# Side-chain substitutions in a minibinder against an SDR family oxidoreductase

Target, an SDR family oxidoreductase from an Actinomycetes bacterium: MTTVIRQRPCNSLDDISRQLREAFLALRQAIATESPVVIVVSAPDLLGQDSLEGAALATGLVGLMRAATFEGSSKGWHVNVLAVNPEEEPAAEMIEIASQHGSLKGQILNLSSGQFGKIVP

Starting binder, 75 residues: MLKYIVKSILYNVGKKYLPNIDKKSLWDLVREFEEEFNSILKDPKISSLSPEEFDKALKIIKDFLRKLKEKIKKN

Computed backbone of the complex, before any changes:
């Protein structure tokens, strides 16, 4: 059973702390049950293209994934980030790949259509 | 290693707004909150950190962001 943690709209500092706390608790539960984790974040927020609050939340969620990956490298923990356009849900196939593929651990997969392709030819 | 979460926010968000605030002031703020974090959270493992201990890190993050927002508005 894959644990999916989704970034929600963020308009205040309290929203940042609330969502990071929820993500932390969900991640701990997933680790305890050996569940793969997929964290879905806003690609514009990761690039700092929108608000300070959104950027802080998205960056904090990536930091959470990297901390879990670093701690769990010898323990088989499976945590990845999918970066998507706002209001888009990643395809179920992408969640499956990010949760099950043994070569994808601790990665950020950018699924935003035009933005990533223009930056990385 | 909870340090990744705090450092990711402190450095990456600050860096993205660096053109909007004085570089020395930004780094002083980042250093201040990194030192506060290190003094409070000595074992930042996700698997062993209680929700109450994580809440302390969240307060540090919120305080940093509040001060960063004020510096951005002043510049």
């Amino acid at each position: 059973m894959t644990t999916v943690i989704r970034q929600r709209p963020c308009n205040s500092l309290d929203d940042i702390s609330r969502q990071l706390r929820e993500a932390f608790l969900a991640l701990r539960q997933a680790i305890a049950t050996e569940s793969p984790v997929v964290i879905v974040v806003s690609a514009p927020d990761l690039l700092g293209q929108d608000s300070l609050e959104g950027a802080a939340l998205a960056t904090g969620l990536v930091g959470l994934m990297r901390a879990a990956t670093f701690e769990g490298s010898s323990k088989g923990w499976h945590v990845n980030v999918l970066a998507v356009n706002p209001e888009e849900e990643p395809a179920a196939e992408m969640i499956e790949i990010a949760s099950q593929h043994g070569s994808l651990k601790g990665q950020i997969l950018n699924l935003s259509s035009g933005q990533f392709g223009k930056i990385v030819p | 290693m909870l340090k990744y979460i705090v450092k990711s926010i402190l450095y990456n968000v600050g860096k993205k707004y660096l053109p909007n605030i004085d570089k020395k002031s930004l780094w002083d703020l980042v250093r201040e909150f990194e030192e506060e974090f290190n003094s409070i959270l000595k074992d930042p493992k996700i698997s062993s950190l209680s929700p109450e201990e994580f809440d302390k890190a969240l307060k540090i993050i919120k305080d940093f962001l509040r001060k960063l927002k004020e510096k951005i508005k002043k510049n």

The target site is mostly helical, with nonpolar side chains (L20, F24, L52, L64) and small residues (A56, G60, G63) among charged ones (D14, R21, E53, R66, E71). The binder meets it with helix 1, helix 3 and the loop preceding helix 3. All structures, and every verdict on whether binding rises, falls or holds, come from computation rather than experiment. Each design is compared with the working design, the best so far, which is initially the starting binder.

## L49S and R66L

With L49S and R66L, predicted binding is much weaker. Loop residue L49 rests on target F24 and makes a backbone hydrogen bond to target R28; serine only grazes them. The new helix 3 leucine contacts target L13, but lost loop anchoring may outweigh this.

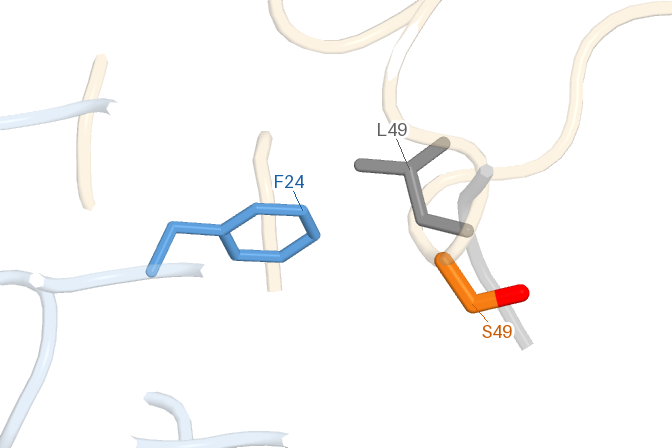
L49S near target F24, with the old side chain gray, the new one orange and target residues blue. Each close-up shows one of several predicted models, with close polar atoms joined by dashes; only those that persist from model to model count as bonds in the text.

## I46V and K69N

Predicted affinity decreases sharply for I46V with K69N. Binder I46 lies against target F24, L27, A67 and A68, and its backbone hydrogen-bonds to target E71; valine holds no steady contact. Neutral N69 also forfeits the salt bridge to target E53, so either substitution could be responsible.

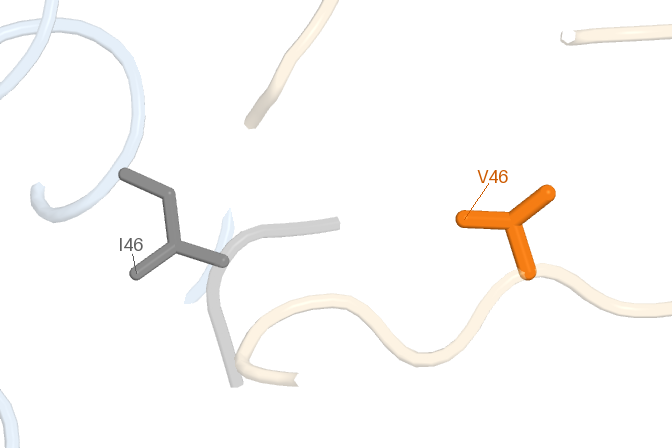
I46V, with the old binder laid onto the new pose and no target residue close enough to draw.

## M1S, Y4E and K16Q

M1S, Y4E and K16Q score level with the working design. Binder positions 1 and 4 largely release target F70, and Q16 lacks the lysine's hydrogen bond to the target L46 backbone. These contacts appear dispensable.

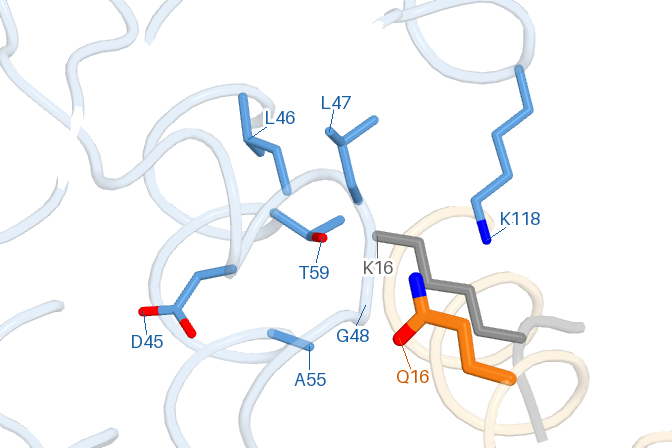
K16Q near target L46, L47, G48 and A55.

## K16M, I46S and K69P

Combining K16M, I46S and K69P gives a design that scores far below the working one. M16 settles against target L47 and G48, but small, polar S46 leaves the nonpolar patch. Proline removes the salt bridge to target E53 and may distort helix 3.

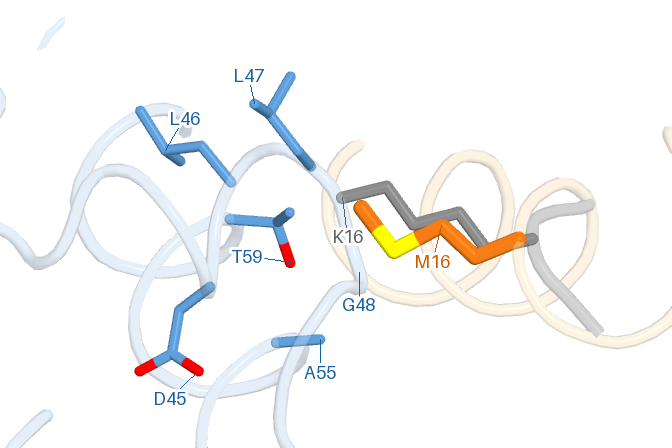
K16M near target L46, L47, G48 and A55.

## N12Y, S50W and K62Q

For N12Y, S50W and K62Q, predicted affinity decreases greatly. Y12 gains hydrogen bonds to the backbone of target L46 and L47, while W50 hardly reaches the target. Q62 trades the salt bridge to target D14 for hydrogen bonds, and the loop loses contacts with target E71, both plausible costs.

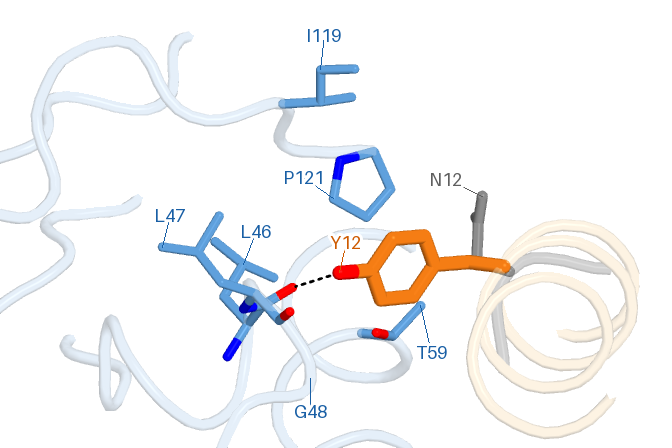
N12Y near target L46, L47, T59 and P121.

## I46F, L49Y and F54V

Predicted binding is weaker with I46F, L49Y and F54V. F46 extends to target I31 and W77, but Y49 gives up the leucine's hold on target F24 and R28. In helix 3, the smaller V54 loses target L20 and R21, which may also offset the gain.

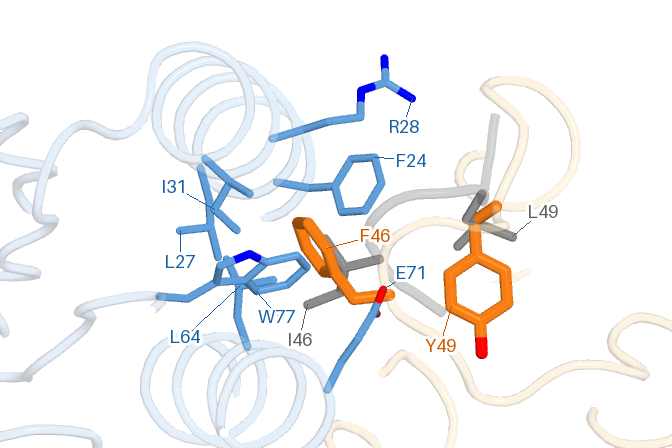
I46F and L49Y near target F24, R28, I31 and W77.

## I5T, Y17F and R66W

I5T, Y17F and R66W leave predicted affinity essentially unchanged. T5 exchanges contact with target L64 for a hydrogen bond to the target G63 backbone. F17 spreads over target G48, S51, L52 and A55, and W66 meets target L13, without net benefit.

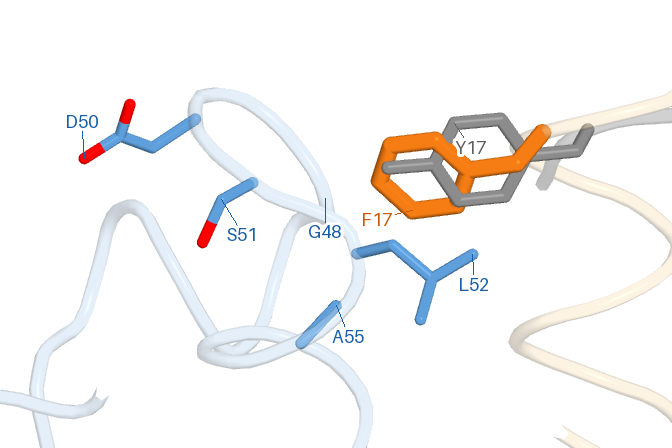
Y17F near target G48, S51, L52 and A55.

## Y4H, I46S and F54H

The design carrying Y4H, I46S and F54H scores far below the working design. It cannot be placed reliably on the target, so its contacts are unknown. Polar side chains at 46 and 54 probably suit the greasy surface around target F24 poorly.

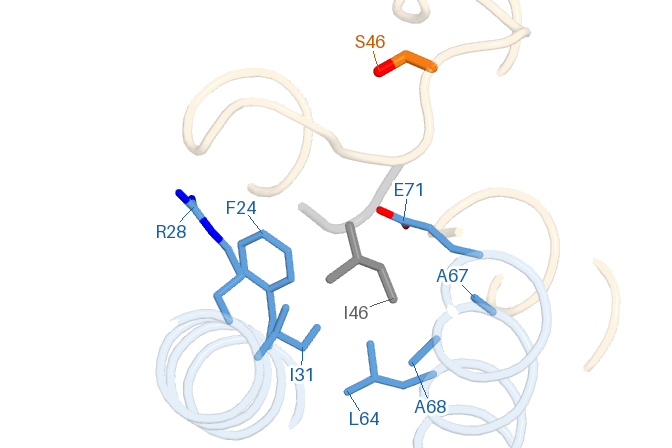
I46S, with the variant laid onto the earlier pose, near target F24, A67, A68 and E71.

## Y4F, L58A and L68G

With Y4F, L58A and L68G, predicted affinity decreases. F4 makes no lasting contact here. In helix 3, A58 falls short of target L20 and R21, and G68 abandons target L52, suggesting a cost to removing these leucines.

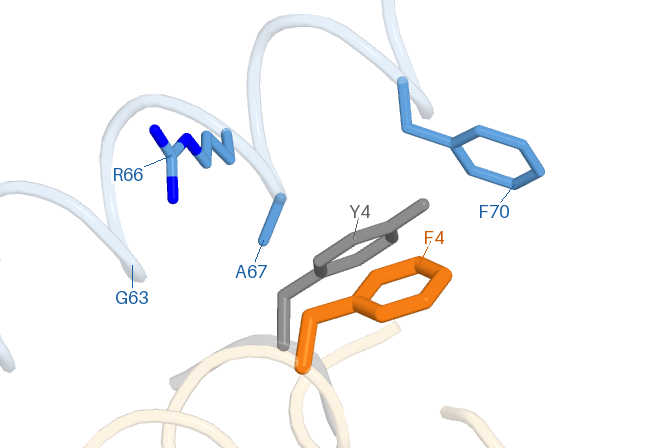
Y4F near target G63, R66, A67 and F70.

## P51Y and L65M

Predicted binding holds steady with P51Y and L65M. Y51 adds target F24 to the proline's contact with target L25, while M65 keeps target L52 and A56 but loses L13. Binder L68 also slips off target L52, and gains and losses may cancel.

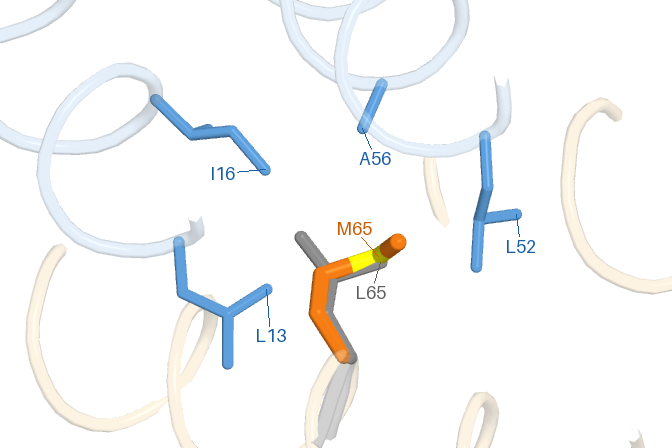
L65M near target L13, I16, L52 and A56.

## Y4F, K16Q and Y17F

Y4F, K16Q and Y17F score about the same as the working design. F4 retains only target F70, and Q16 preserves the hydrogen bond to the target L46 backbone. F17 again widens its contact around target L52 with no overall gain.

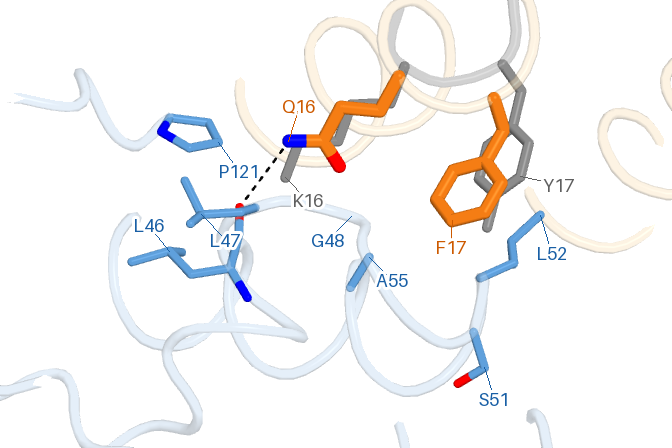
K16Q and Y17F near target L46, G48, L52 and A55.

## I46P, S47E and K62E

Predicted binding is far weaker with I46P, S47E and K62E. P46 withdraws from the nonpolar patch, and E47 lacks the serine's hydrogen bonds to target E71. E62 puts a negative charge beside target D14, likely turning attraction into repulsion.

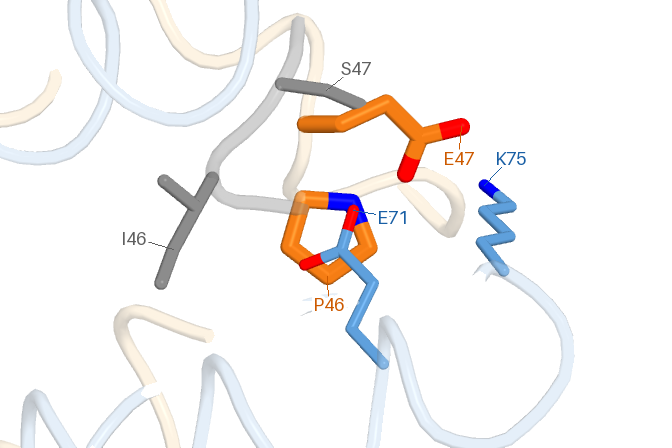
I46P and S47E, with the old binder laid onto the new pose, near target E71 and K75.

## Y4F and K16M

Predicted affinity increases with Y4F and K16M, and this becomes the working design. F4 keeps the tyrosine's contacts with target R66, A67 and F70. M16 replaces a hydrogen bond with nonpolar contact across target L46, G48 and A55, where an uncharged chain may be easier to bury. Neither is tested alone, and their earlier appearances in poorer designs may reflect the accompanying substitutions.

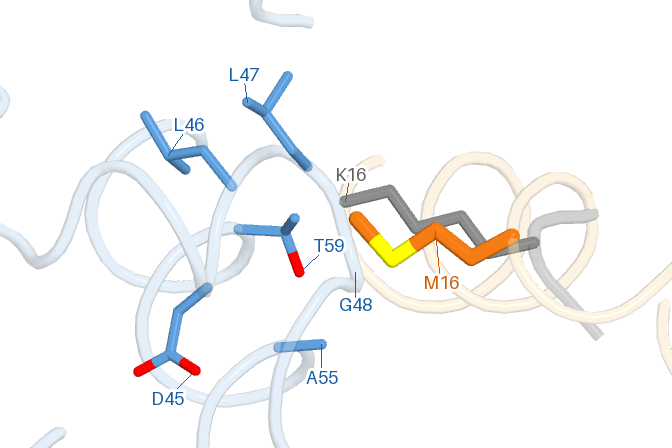
K16M near target L46, G48 and A55.

## I5V, S8D and K45P

Adding I5V, S8D and K45P makes predicted binding stronger, and all three are carried forward. V5 touches target G63 as well as L64. D8 swaps a hydrogen bond to the target T59 backbone for a salt bridge with target R66. P45 stays against target E71 and removes a positive charge near target K75. Better charge matching may explain the gain, though no substitution is isolated.

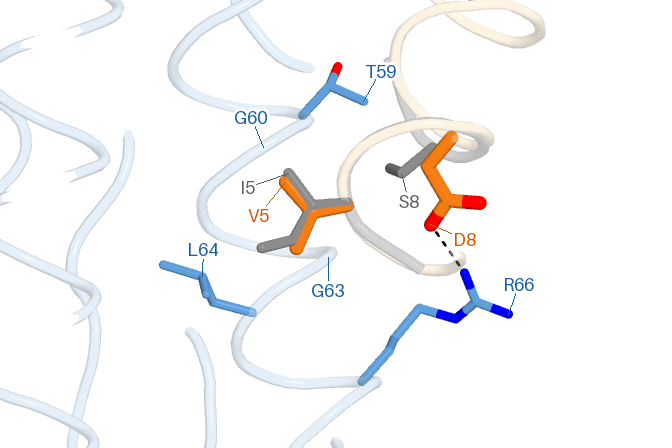
I5V and S8D near target T59, G63, L64 and R66.

## M1S and E35D

M1S with E35D scores on a par with the new working design. S1 lets go of target F70, again suggesting that the terminal methionine matters little. Position 35, in helix 2, has no stable target contact with either side chain.

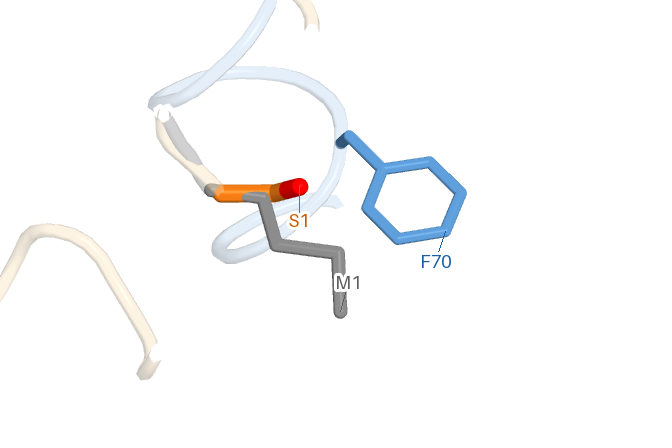
M1S near target F70.

## D22P, L41G and L68V

D22P, L41G and L68V together score below the working design. Loop positions 22 and 41 stay off the target, and V68 still touches target L52. The contacts do not explain the decline; an effect on the binder's fold is possible.

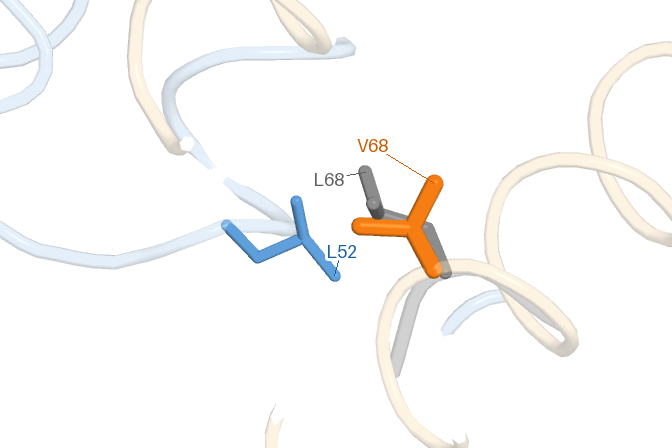
L68V near target L52.

## F54V, L58F and L68I

Predicted affinity decreases steeply with F54V, L58F and L68I. V54 loses target L20 and L64, and I68 only brushes target L52. F58 reaches target F24, but moving the aromatic ring one turn along helix 3 apparently does not compensate.

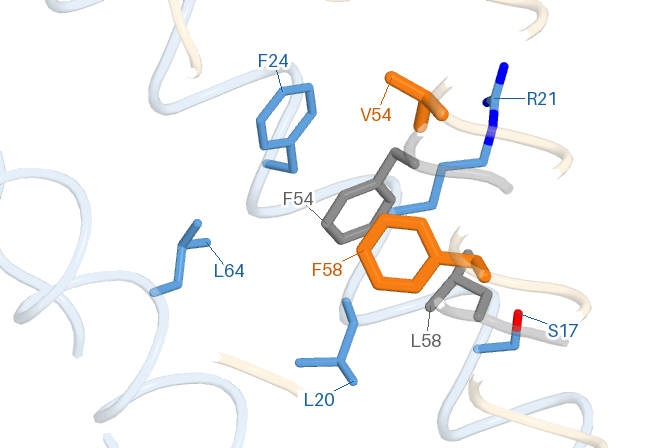
L58F and F54V near target S17, L20, R21, F24 and L64.

## Final design and the target's preferences

The best design carries Y4F, I5V, S8D, K16M and K45P. It scores far above the starting binder and has a confidently predicted interface.

Final binder: MLKFVVKDILYNVGKMYLPNIDKKSLWDLVREFEEEFNSILKDPPISSLSPEEFDKALKIIKDFLRKLKEKIKKN

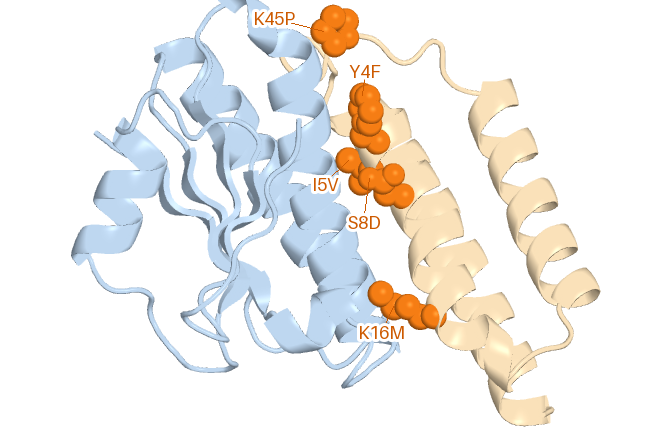
The final complex, with the target pale blue, the binder pale orange and side chains that differ from the start as orange spheres.

The predictions favor nonpolar coverage around target L20 and F24 by binder L49, F54 and L58, and a loop whose I46 and S47 hydrogen-bond to target E71. Every design that replaces I46 scores lower, although always with other substitutions, and its initial nonpolar contacts are not evident in the final model. Along helix 3, they favor keeping L68 beside target L52, and D55, K62 and K69 opposite target R21, D14 and E53.

In helix 1, the favored combination is phenylalanine at 4, compact valine at 5 over target G63, aspartate at 8 facing target R66 and methionine at 16 beside target G48 and A55, with proline at loop position 45. Binder positions 1, 17 and 51 appear tolerant. The predictions argue against small or polar replacements at 46, 49, 54 and 58, against an acid facing target D14, and against assuming that extra contacts mean tighter binding.